The target was a bacterial nucleotidyltransferase family protein.

Target sequence: MLRALSAAGADFLLVGAYAMAAHGVPRATGDLDIWVRPARDNAARVLRALATFGAPLGDLTAADLATPGTVFQLGLAPRRIDILTAIDGVTFETAWRRRVRGHLDDVNVPVIGRTELLRNKRVLGRPKDLVDIGLLARRPARKKRPPRRPRSRR

Starting binder sequence: MRNLTPAEQRRLEAALDRALERGDEARARRLIRRLYGMPPEDIDSYLDLHRRGYRFEPPPYIFPDGSFWPMRWRLQ

Co-folded model of the target and the binder:
């Protein structure tokens, strides 16, 4: 999935459990949560990536992927892939500016920044999210410089 | 099971809506399992998305193997 999105030139961010792992808090999950920019040009790229991956699209449209508030789920737990157009408490553009790099399966991918991940967890507020907030706050600030605005340089 | 007629499915979906509106989680879980055959972890996800204002958009039919993947949700 991630290679197909990158090859299509789609703008996306890893969120959820793999984002936790990228910030030094490992999770024992197979669920892959991918937040895509909700814009028409990006929706076309995401659809092309889904087709290249061989995903069954059903009645998913470009309009769905261009609109915040869509969740598109492939497979079942524990190996589910979620394509999201919104998360709670954070806009895509704010998260995009503060994105960090991570790697998964030998692919370098953009990941939601620590601040935005914490904000999302605080808004969700489930018991597991409160635990995650505590774990993220205890991680050393060894990578913590004031986030230099991650400029869109490739 | 995949033996639901369209009328039975609509009836069970209406019952699910009422159970969710009342906060009857136990009944909602049984109805989700009957309607969609979801394992417990996916029922947890269903209830979380619903609580957050998302609504599930079921496909117009279920595949012969009982699957209906992918699932689509829309924030109302």
């Amino acid at each position: 999935m991630l290679r197909a999105l990158s090859a299509a030139g789609a703008d996306f961010l890893l969120v959820g459990a793999y984002a936790m792992a990228a910030h030094g808090v490992p999770r024992a999950t197979g669920d892959l949560d991918i937040w895509v920019r909700p814009a028409r040009d990006n929706a076309a790229r995401v659809l092309r990536a889904l087709a290249t991956f061989g995903a069954p699209l059903g009645d998913l449209t470009a309009a769905d992927l261009a609109t915040p508030g869509t969740v598109f789920q492939l497979g079942l737990a524990p190996r589910r892939i979620d394509i999201l157009t919104a998360i709670d408490g954070v806009t895509f553009e704010t998260a995009w500016r503060r994105r960090v790099r991570g790697h998964l399966d030998d692919v370098n991918v953009p990941v939601i920044g620590r601040t935005e991940l914490l904000r999302n967890k605080r808004v969700l507020g489930r018991p597991k999210d409160l635990v995650d907030i505590g774990l993220l706050a205890r991680r050393p600030a060894r990578k913590k410089r004031p986030p230099r605005r991650p400029r869109s340089r490739r | 099971m995949r033996n639901l007629t369209p009328a039975e499915q609509r009836r069970l979906e209406a019952a699910l809506d009422r159970a969710l509106e009342r906060g009857d989680e136990a009944r909602a879980r049984r109805l989700i399992r009957r309607l969609y055959g979801m394992p417990p972890e996916d029922i947890d996800s269903y209830l979380d998305l619903h609580r957050r204002g998302y609504r599930f958009e079921p496909p117009p039919y279920i595949f012969p193997d009982g699957s209906f993947w992918p699932m689509r949700w829309r924030l109302q």

All structures and binding effects described here were predicted by computation, and none was measured.

The first round made the binder replacements F56L, W69V and P70V, and predicted affinity rose sharply. The binder's Trp69 had rested against target Gly75 and Leu76. Val69 still touched Leu76 and formed a backbone hydrogen bond with Gly75, perhaps because a small, beta-branched residue suits pairing between strands. Binder Val70 kept the proline's contacts with target Pro56, Phe72 and Leu74 but lost Leu57, while position 56 of the binder had no steady contact before or after. Elsewhere, binder Phe68 gained target Pro56 and Leu74, and binder Pro58 reached target Asp59. No single replacement could be credited, and all three were carried forward as the reference, the design to beat.

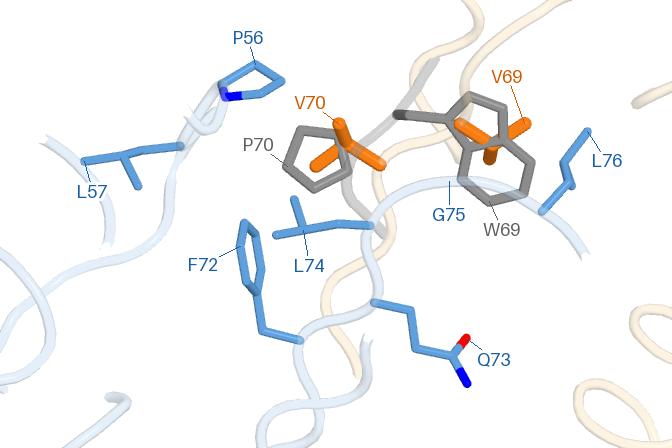
P70V and W69V near target Pro56, Phe72, Gly75 and Leu76, with old side chains in gray, new ones in orange and target residues in blue. Dashes in these pictures mark polar contacts in a single prediction; the text goes by what most predictions agree on, which may be fewer bonds.

Round two brought F63G, V70L and W73Y, which together were predicted to be beneficial. Binder Leu70 reached target Leu57 while keeping Pro56, Phe72 and Leu74, suggesting that the longer side chain filled this hydrophobic patch more fully. Binder Tyr73 retained the tryptophan's backbone bond to target Val71 and its packing against Val71 and Gln73, but not its hydrogen bond to Gln73. Gly63 gave up the phenylalanine's contact with target Pro56, and the binder also lost some packing against target Asp59, Gly75 and Ala77. Despite these losses, this design became the reference.

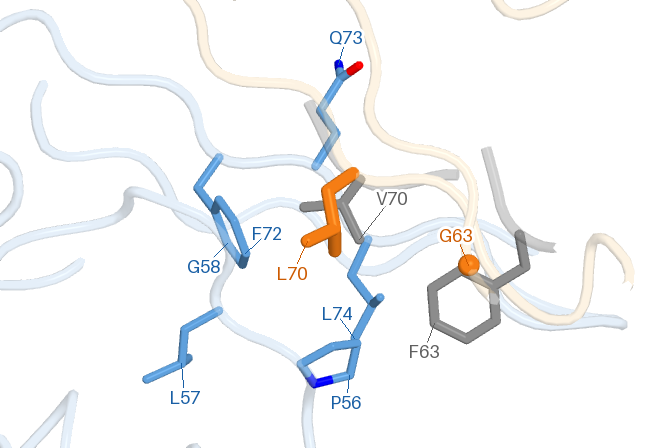
V70L and F63G, shown with target Pro56, Leu57, Phe72 and Leu74.

With E41A, D42Q and R52H, round three ranked far worse, and the reference stood. Binder Gln42 lost the aspartate's salt bridge to target Arg80. Binder His52 still lay against target Leu124 but lacked the arginine's salt bridge to Asp88. Since binder position 41 only grazed Arg80 in either form, the missing charge pairs were the likelier cause.

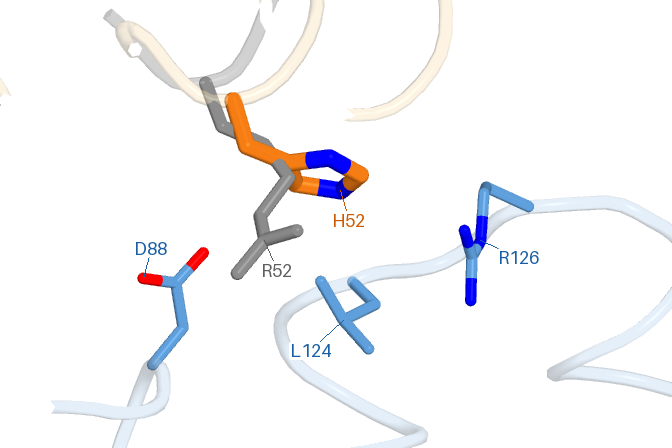
R52H beside target Asp88, Leu124 and Arg126.

Round four tried M71Y, R72N and L75N, and predicted affinity fell steeply. In the reference, binder Met71 and Leu75 made backbone bonds and packing contacts with target Gln73 and Gly69, respectively. Binder Arg72 formed a salt bridge with target Asp64 and a hydrogen bond to the backbone of Asp59. A short, neutral asparagine would be a poor substitute for that arginine, but the variant could not be placed reliably on the target, so its new contacts were unknown.

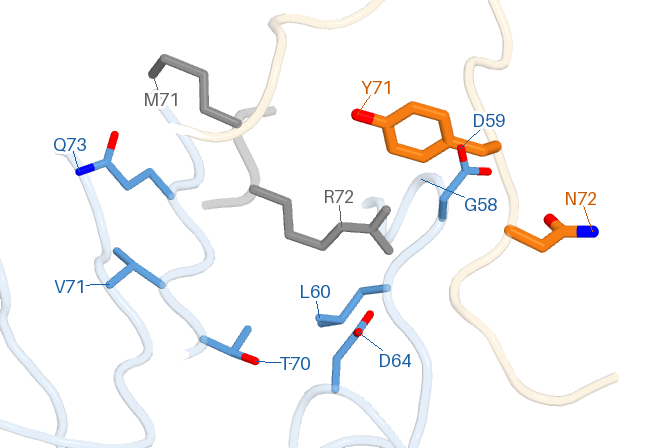
R72N and M71Y laid onto the reference pose, near target Asp59, Asp64 and Gln73.

In round five, Y54R, L70Y and R72S were predicted to be strongly deleterious. They removed the binder ring that covered target Gly69 and Val71, the leucine in the hydrophobic patch, and the arginine paired with target Asp64. No dependable binding arrangement emerged, and any of these changes could have been responsible.

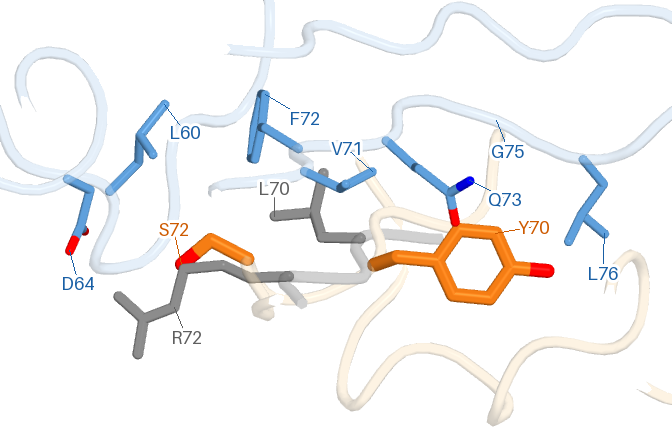
L70Y and R72S with target Leu60, Asp64 and Phe72.

H50F, L70F and M71R followed in round six, and the design ranked far below the reference. Binder Phe70 touched target Leu57, Gly58 and Phe72 but no longer Pro56 or Leu74, which suggested that shape mattered here as well as hydrophobicity. Binder Arg71 preserved the backbone bond to target Gln73, yet lost the methionine's packing and brought a positive charge close to target Arg80, a possible source of repulsion. Binder position 50 made no lasting contact with either side chain.

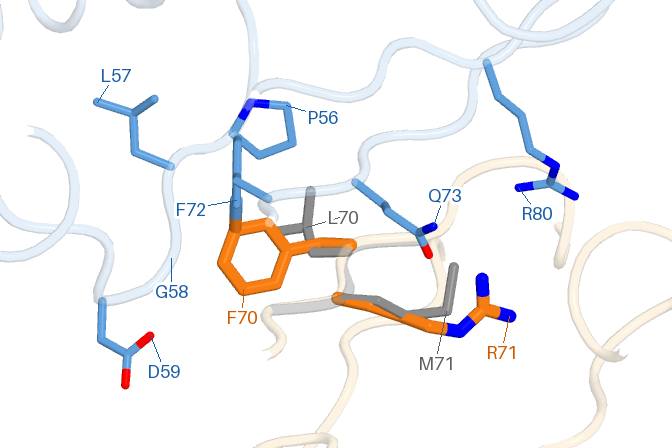
L70F and M71R among target Pro56, Leu57, Phe72, Gln73 and Arg80.

Round seven combined L49R, R52A and L70R, with a large fall in predicted affinity. Binder Arg49 stayed against target Val71 and added a hydrogen bond to Gln73 and a salt bridge to Asp82, while binder Arg72 gained a salt bridge to target Asp59. Against that, binder Ala52 lost target Asp88 and Leu124, and binder Ser45 lost its bond to Gln73. Arg70 touched only target Gly58 and Phe72, leaving much of the hydrophobic patch. The new polar contacts apparently could not repay these losses.

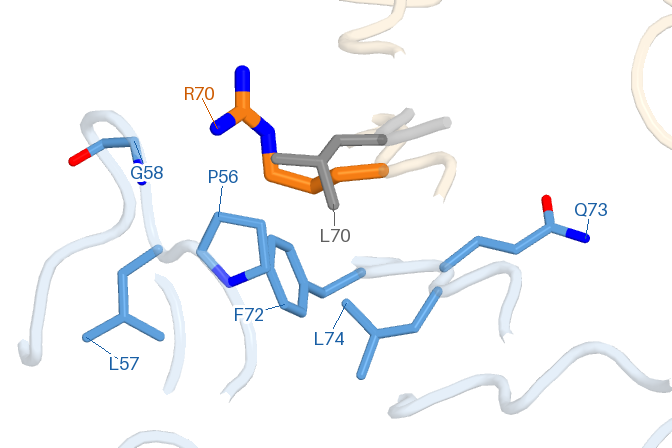
L70R with target Pro56, Leu57, Gly58, Phe72 and Leu74.

The replacements of round eight, D48W, V69L and Y73M, ranked much worse. Tryptophan could not reproduce the salt bridge from binder Asp48 to target Arg126, and methionine lacked the ring that binder Tyr73 had laid over target Val71 and Gln73. Whether binder Leu69 kept the valine's backbone bond to target Gly75 was unclear, because the modelled complex was too uncertain to interpret.

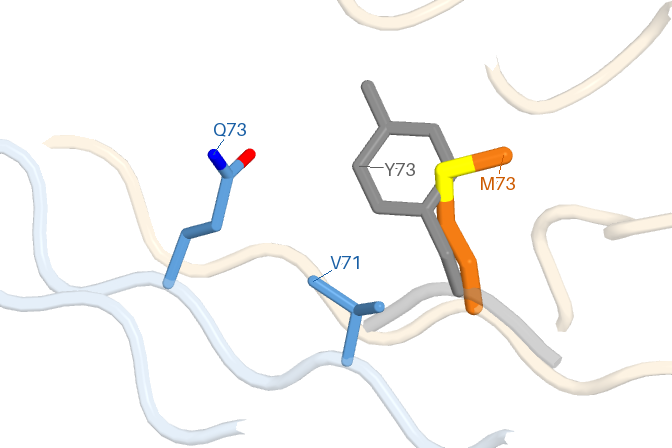
Y73M next to target Val71 and Gln73.

Round nine introduced F68Y, L70M and Y73F, and predicted affinity fell. Binder Tyr68 held on to target Pro56 but lost Leu74 and Leu76, and Met70 traded target Pro56 for Gly58. Binder Phe73 kept its backbone bond to target Val71, although its side chain now packed only against Gln73. Thinner hydrophobic coverage may have outweighed a new hydrogen bond between binder Ser45 and target Arg80. The round two design remained the reference.

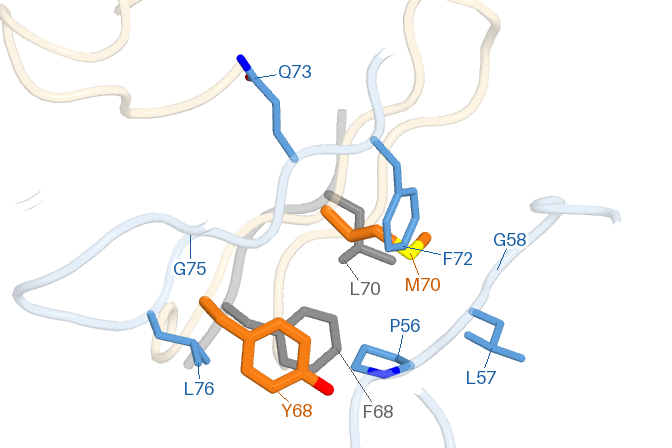
L70M and F68Y near target Pro56, Gly58, Phe72 and Leu76.

For round ten, the set E41W, Y54D and Y73L was predicted to be highly deleterious. Binder Tyr54 and Tyr73 had both leaned on target Val71, whereas Glu41 had scarcely reached target Arg80. The variant found no convincing position on the target. Removing both rings and putting a carboxylate near a nonpolar side chain was a plausible cause.

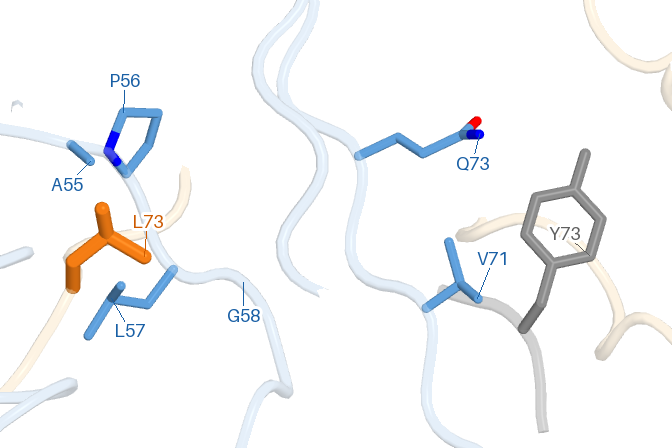
Y73L superimposed on the reference pose, with target Val71 and Gln73.

Round eleven tested S67T, V69F and L70M, and it ranked worse. Binder Thr67, like the serine, only brushed the target. Phe69 kept the backbone bond to target Gly75 and packed against Leu76, while Met70 retained all of the leucine's partners and added target Gly58. The contacts did not explain the decline, a reminder that touching more residues need not mean a better fit.

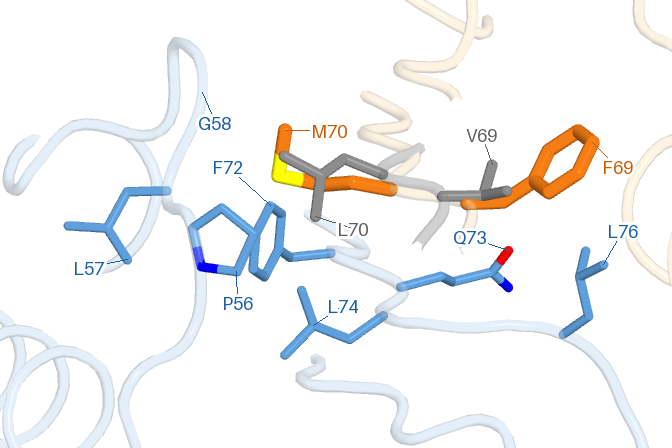
L70M and V69F alongside target Pro56, Leu57, Phe72, Leu74 and Leu76.

D48E, R72K and Y73F, in round twelve, lowered predicted affinity. Binder Glu48 and Lys72 preserved the salt bridges to target Arg126 and Asp64, respectively, and Phe73 kept the tyrosine's contacts. However, the lysine lacked the arginine's hydrogen bond to the backbone of target Asp59, and binder Phe68 slipped off target Leu74. Arginine's branched tip can donate hydrogen bonds over a wider span than lysine's, so conserving the charge may not have been enough.

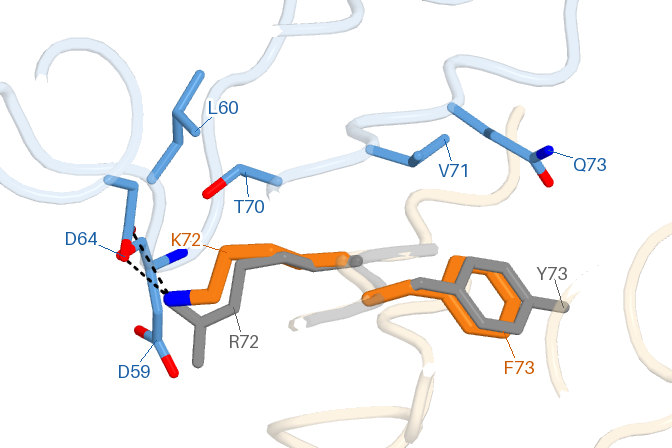
R72K and Y73F with target Asp59, Asp64, Val71 and Gln73.

Round thirteen made F68L, R74Y and L75P, a combination predicted to be severely deleterious. In the reference, binder Phe68 covered target Pro56, Leu74 and Leu76, and binder Arg74 hydrogen-bonded to target Thr70 and the backbone of Gly69. Proline has no amide hydrogen and fits poorly in strands, so it may have disrupted the backbone pairing of binder position 75 with Gly69. There was no reliable model of the complex to confirm this.

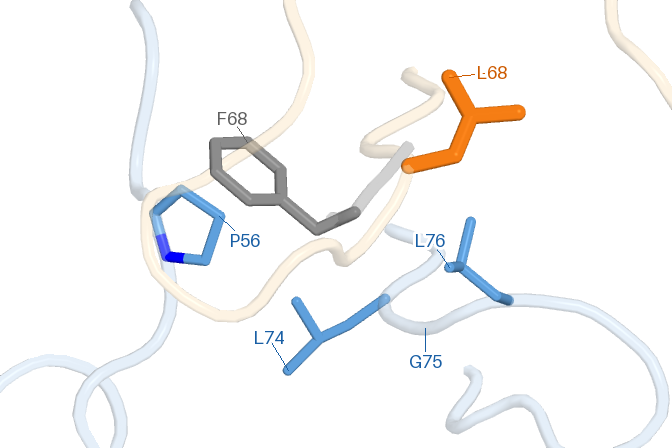
F68L beside target Pro56, Leu74, Gly75 and Leu76.

After L49I, F68L and L75M in round fourteen, predicted affinity dropped sharply. The original binder residues had packed against target Val71, the surface around Leu74, and Gly69, respectively. All three replacements were hydrophobic, yet the binder's placement became uncertain. F68L was shared with the previous round, hinting that the ring mattered, although it was not tested alone.

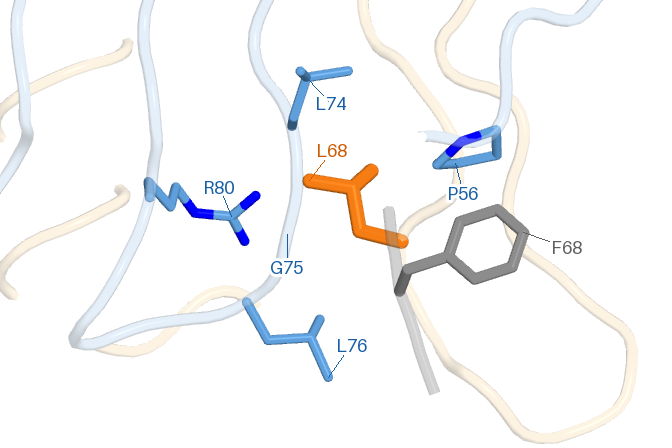
F68L with target Pro56, Leu74, Leu76 and Arg80.

Round fifteen, with S45Y, V69L and L70I, ranked far worse. Binder Tyr45 exchanged the serine's hydrogen bond to target Gln73 for packing against Val71, Gln73 and Asp82. Leu69 kept the backbone bond to target Gly75 and touched Leu76. Ile70 missed target Leu57, as the similarly beta-branched valine had. The lost hydrogen bond, the added bulk or the incomplete filling of the patch could each have contributed.

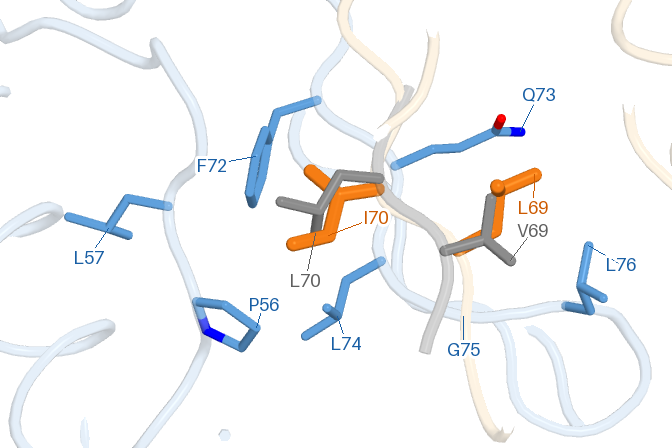
L70I and V69L near target Leu57, Phe72, Gly75 and Leu76.

Y54M, F68E and R74I made up round sixteen and were predicted to be strongly deleterious. Binder Glu68 put a charge where phenylalanine had met nonpolar target residues. Ile74 could not supply the arginine's side-chain hydrogen bonds to target Gly69 and Thr70, and Met54 removed a ring from target Val71. These were only candidate explanations, since the variant had no trustworthy bound structure.

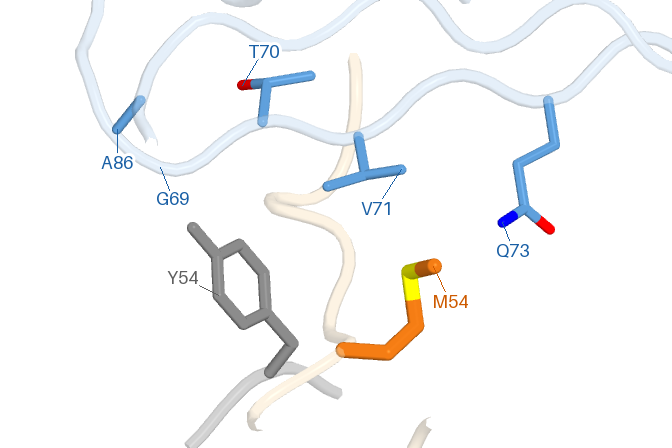
Y54M laid onto the reference pose, by target Gly69, Thr70 and Val71.

In round seventeen, A15E, Y54R and L70K sent predicted affinity far lower. Binder Ala15 had made no steady target contact, but Tyr54 and Leu70 had sat against target Val71 and the patch around Phe72, respectively. Charged side chains probably suited those nonpolar surfaces poorly, though the prediction was too unsettled to show new contacts.

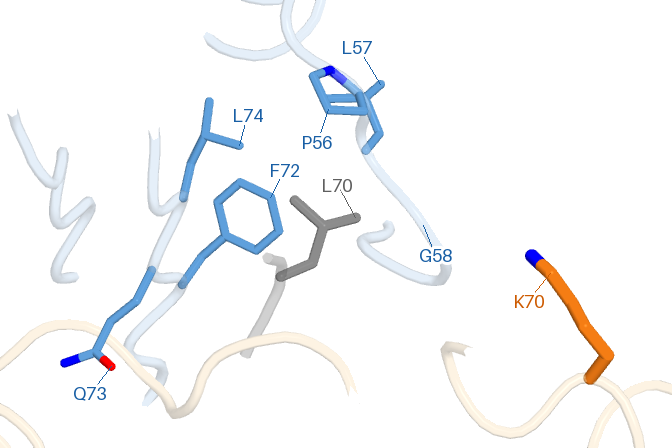
L70K overlaid on the reference pose, with target Pro56, Leu57, Phe72 and Leu74.

The best design overall was the reference from round two, carrying F56L, F63G, W69V, P70L and W73Y relative to the start. It ranked far better than the starting binder, and its interface was predicted with confidence.

Final binder sequence: MRNLTPAEQRRLEAALDRALERGDEARARRLIRRLYGMPPEDIDSYLDLHRRGYRLEPPPYIGPDGSFVLMRYRLQ

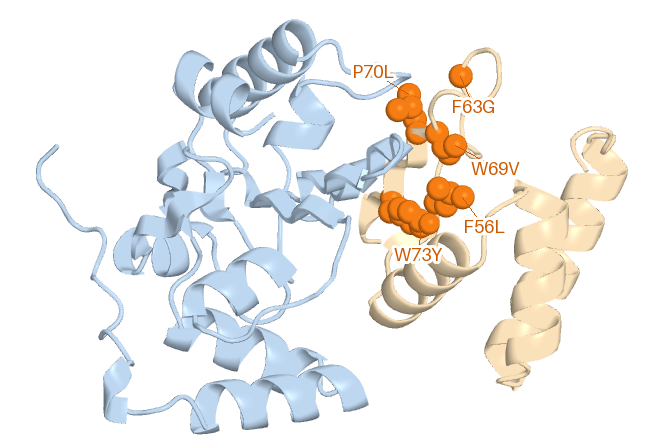
The whole final complex, with the target in pale blue, the binder in pale orange and side chains that differ from the start as orange spheres.

Taken together, the predictions favored a binder strand paired with the target's, with backbone bonds from binder Val69, Met71, Tyr73 and Leu75 to target Gly75, Gln73, Val71 and Gly69, respectively. They favored leucine at binder position 70, against target Pro56, Leu57, Phe72 and Leu74, with a compact valine at 69 and phenylalanine at 68. Binder Leu49, Tyr54 and Tyr73 supplied nonpolar and aromatic cover for target Val71.

Around this core, the preferred design matched binder Asp42 and Asp48 to target Arg80 and Arg126, and binder Arg52 and Arg72 to target Asp88 and Asp64. Binder Ser45 and Arg74 added hydrogen bonds to target Gln73 and Thr70. Because replacements always came in groups, each individual preference remained an inference. The predictions argued against removing those salt bridges, placing charges at binder positions 54, 68 or 70, bringing a positive side chain near target Arg80, or putting proline in the pairing strand. At binder position 70, even the designs with other hydrophobic residues, whether aromatic, flexible or beta-branched, ranked below the best one with leucine.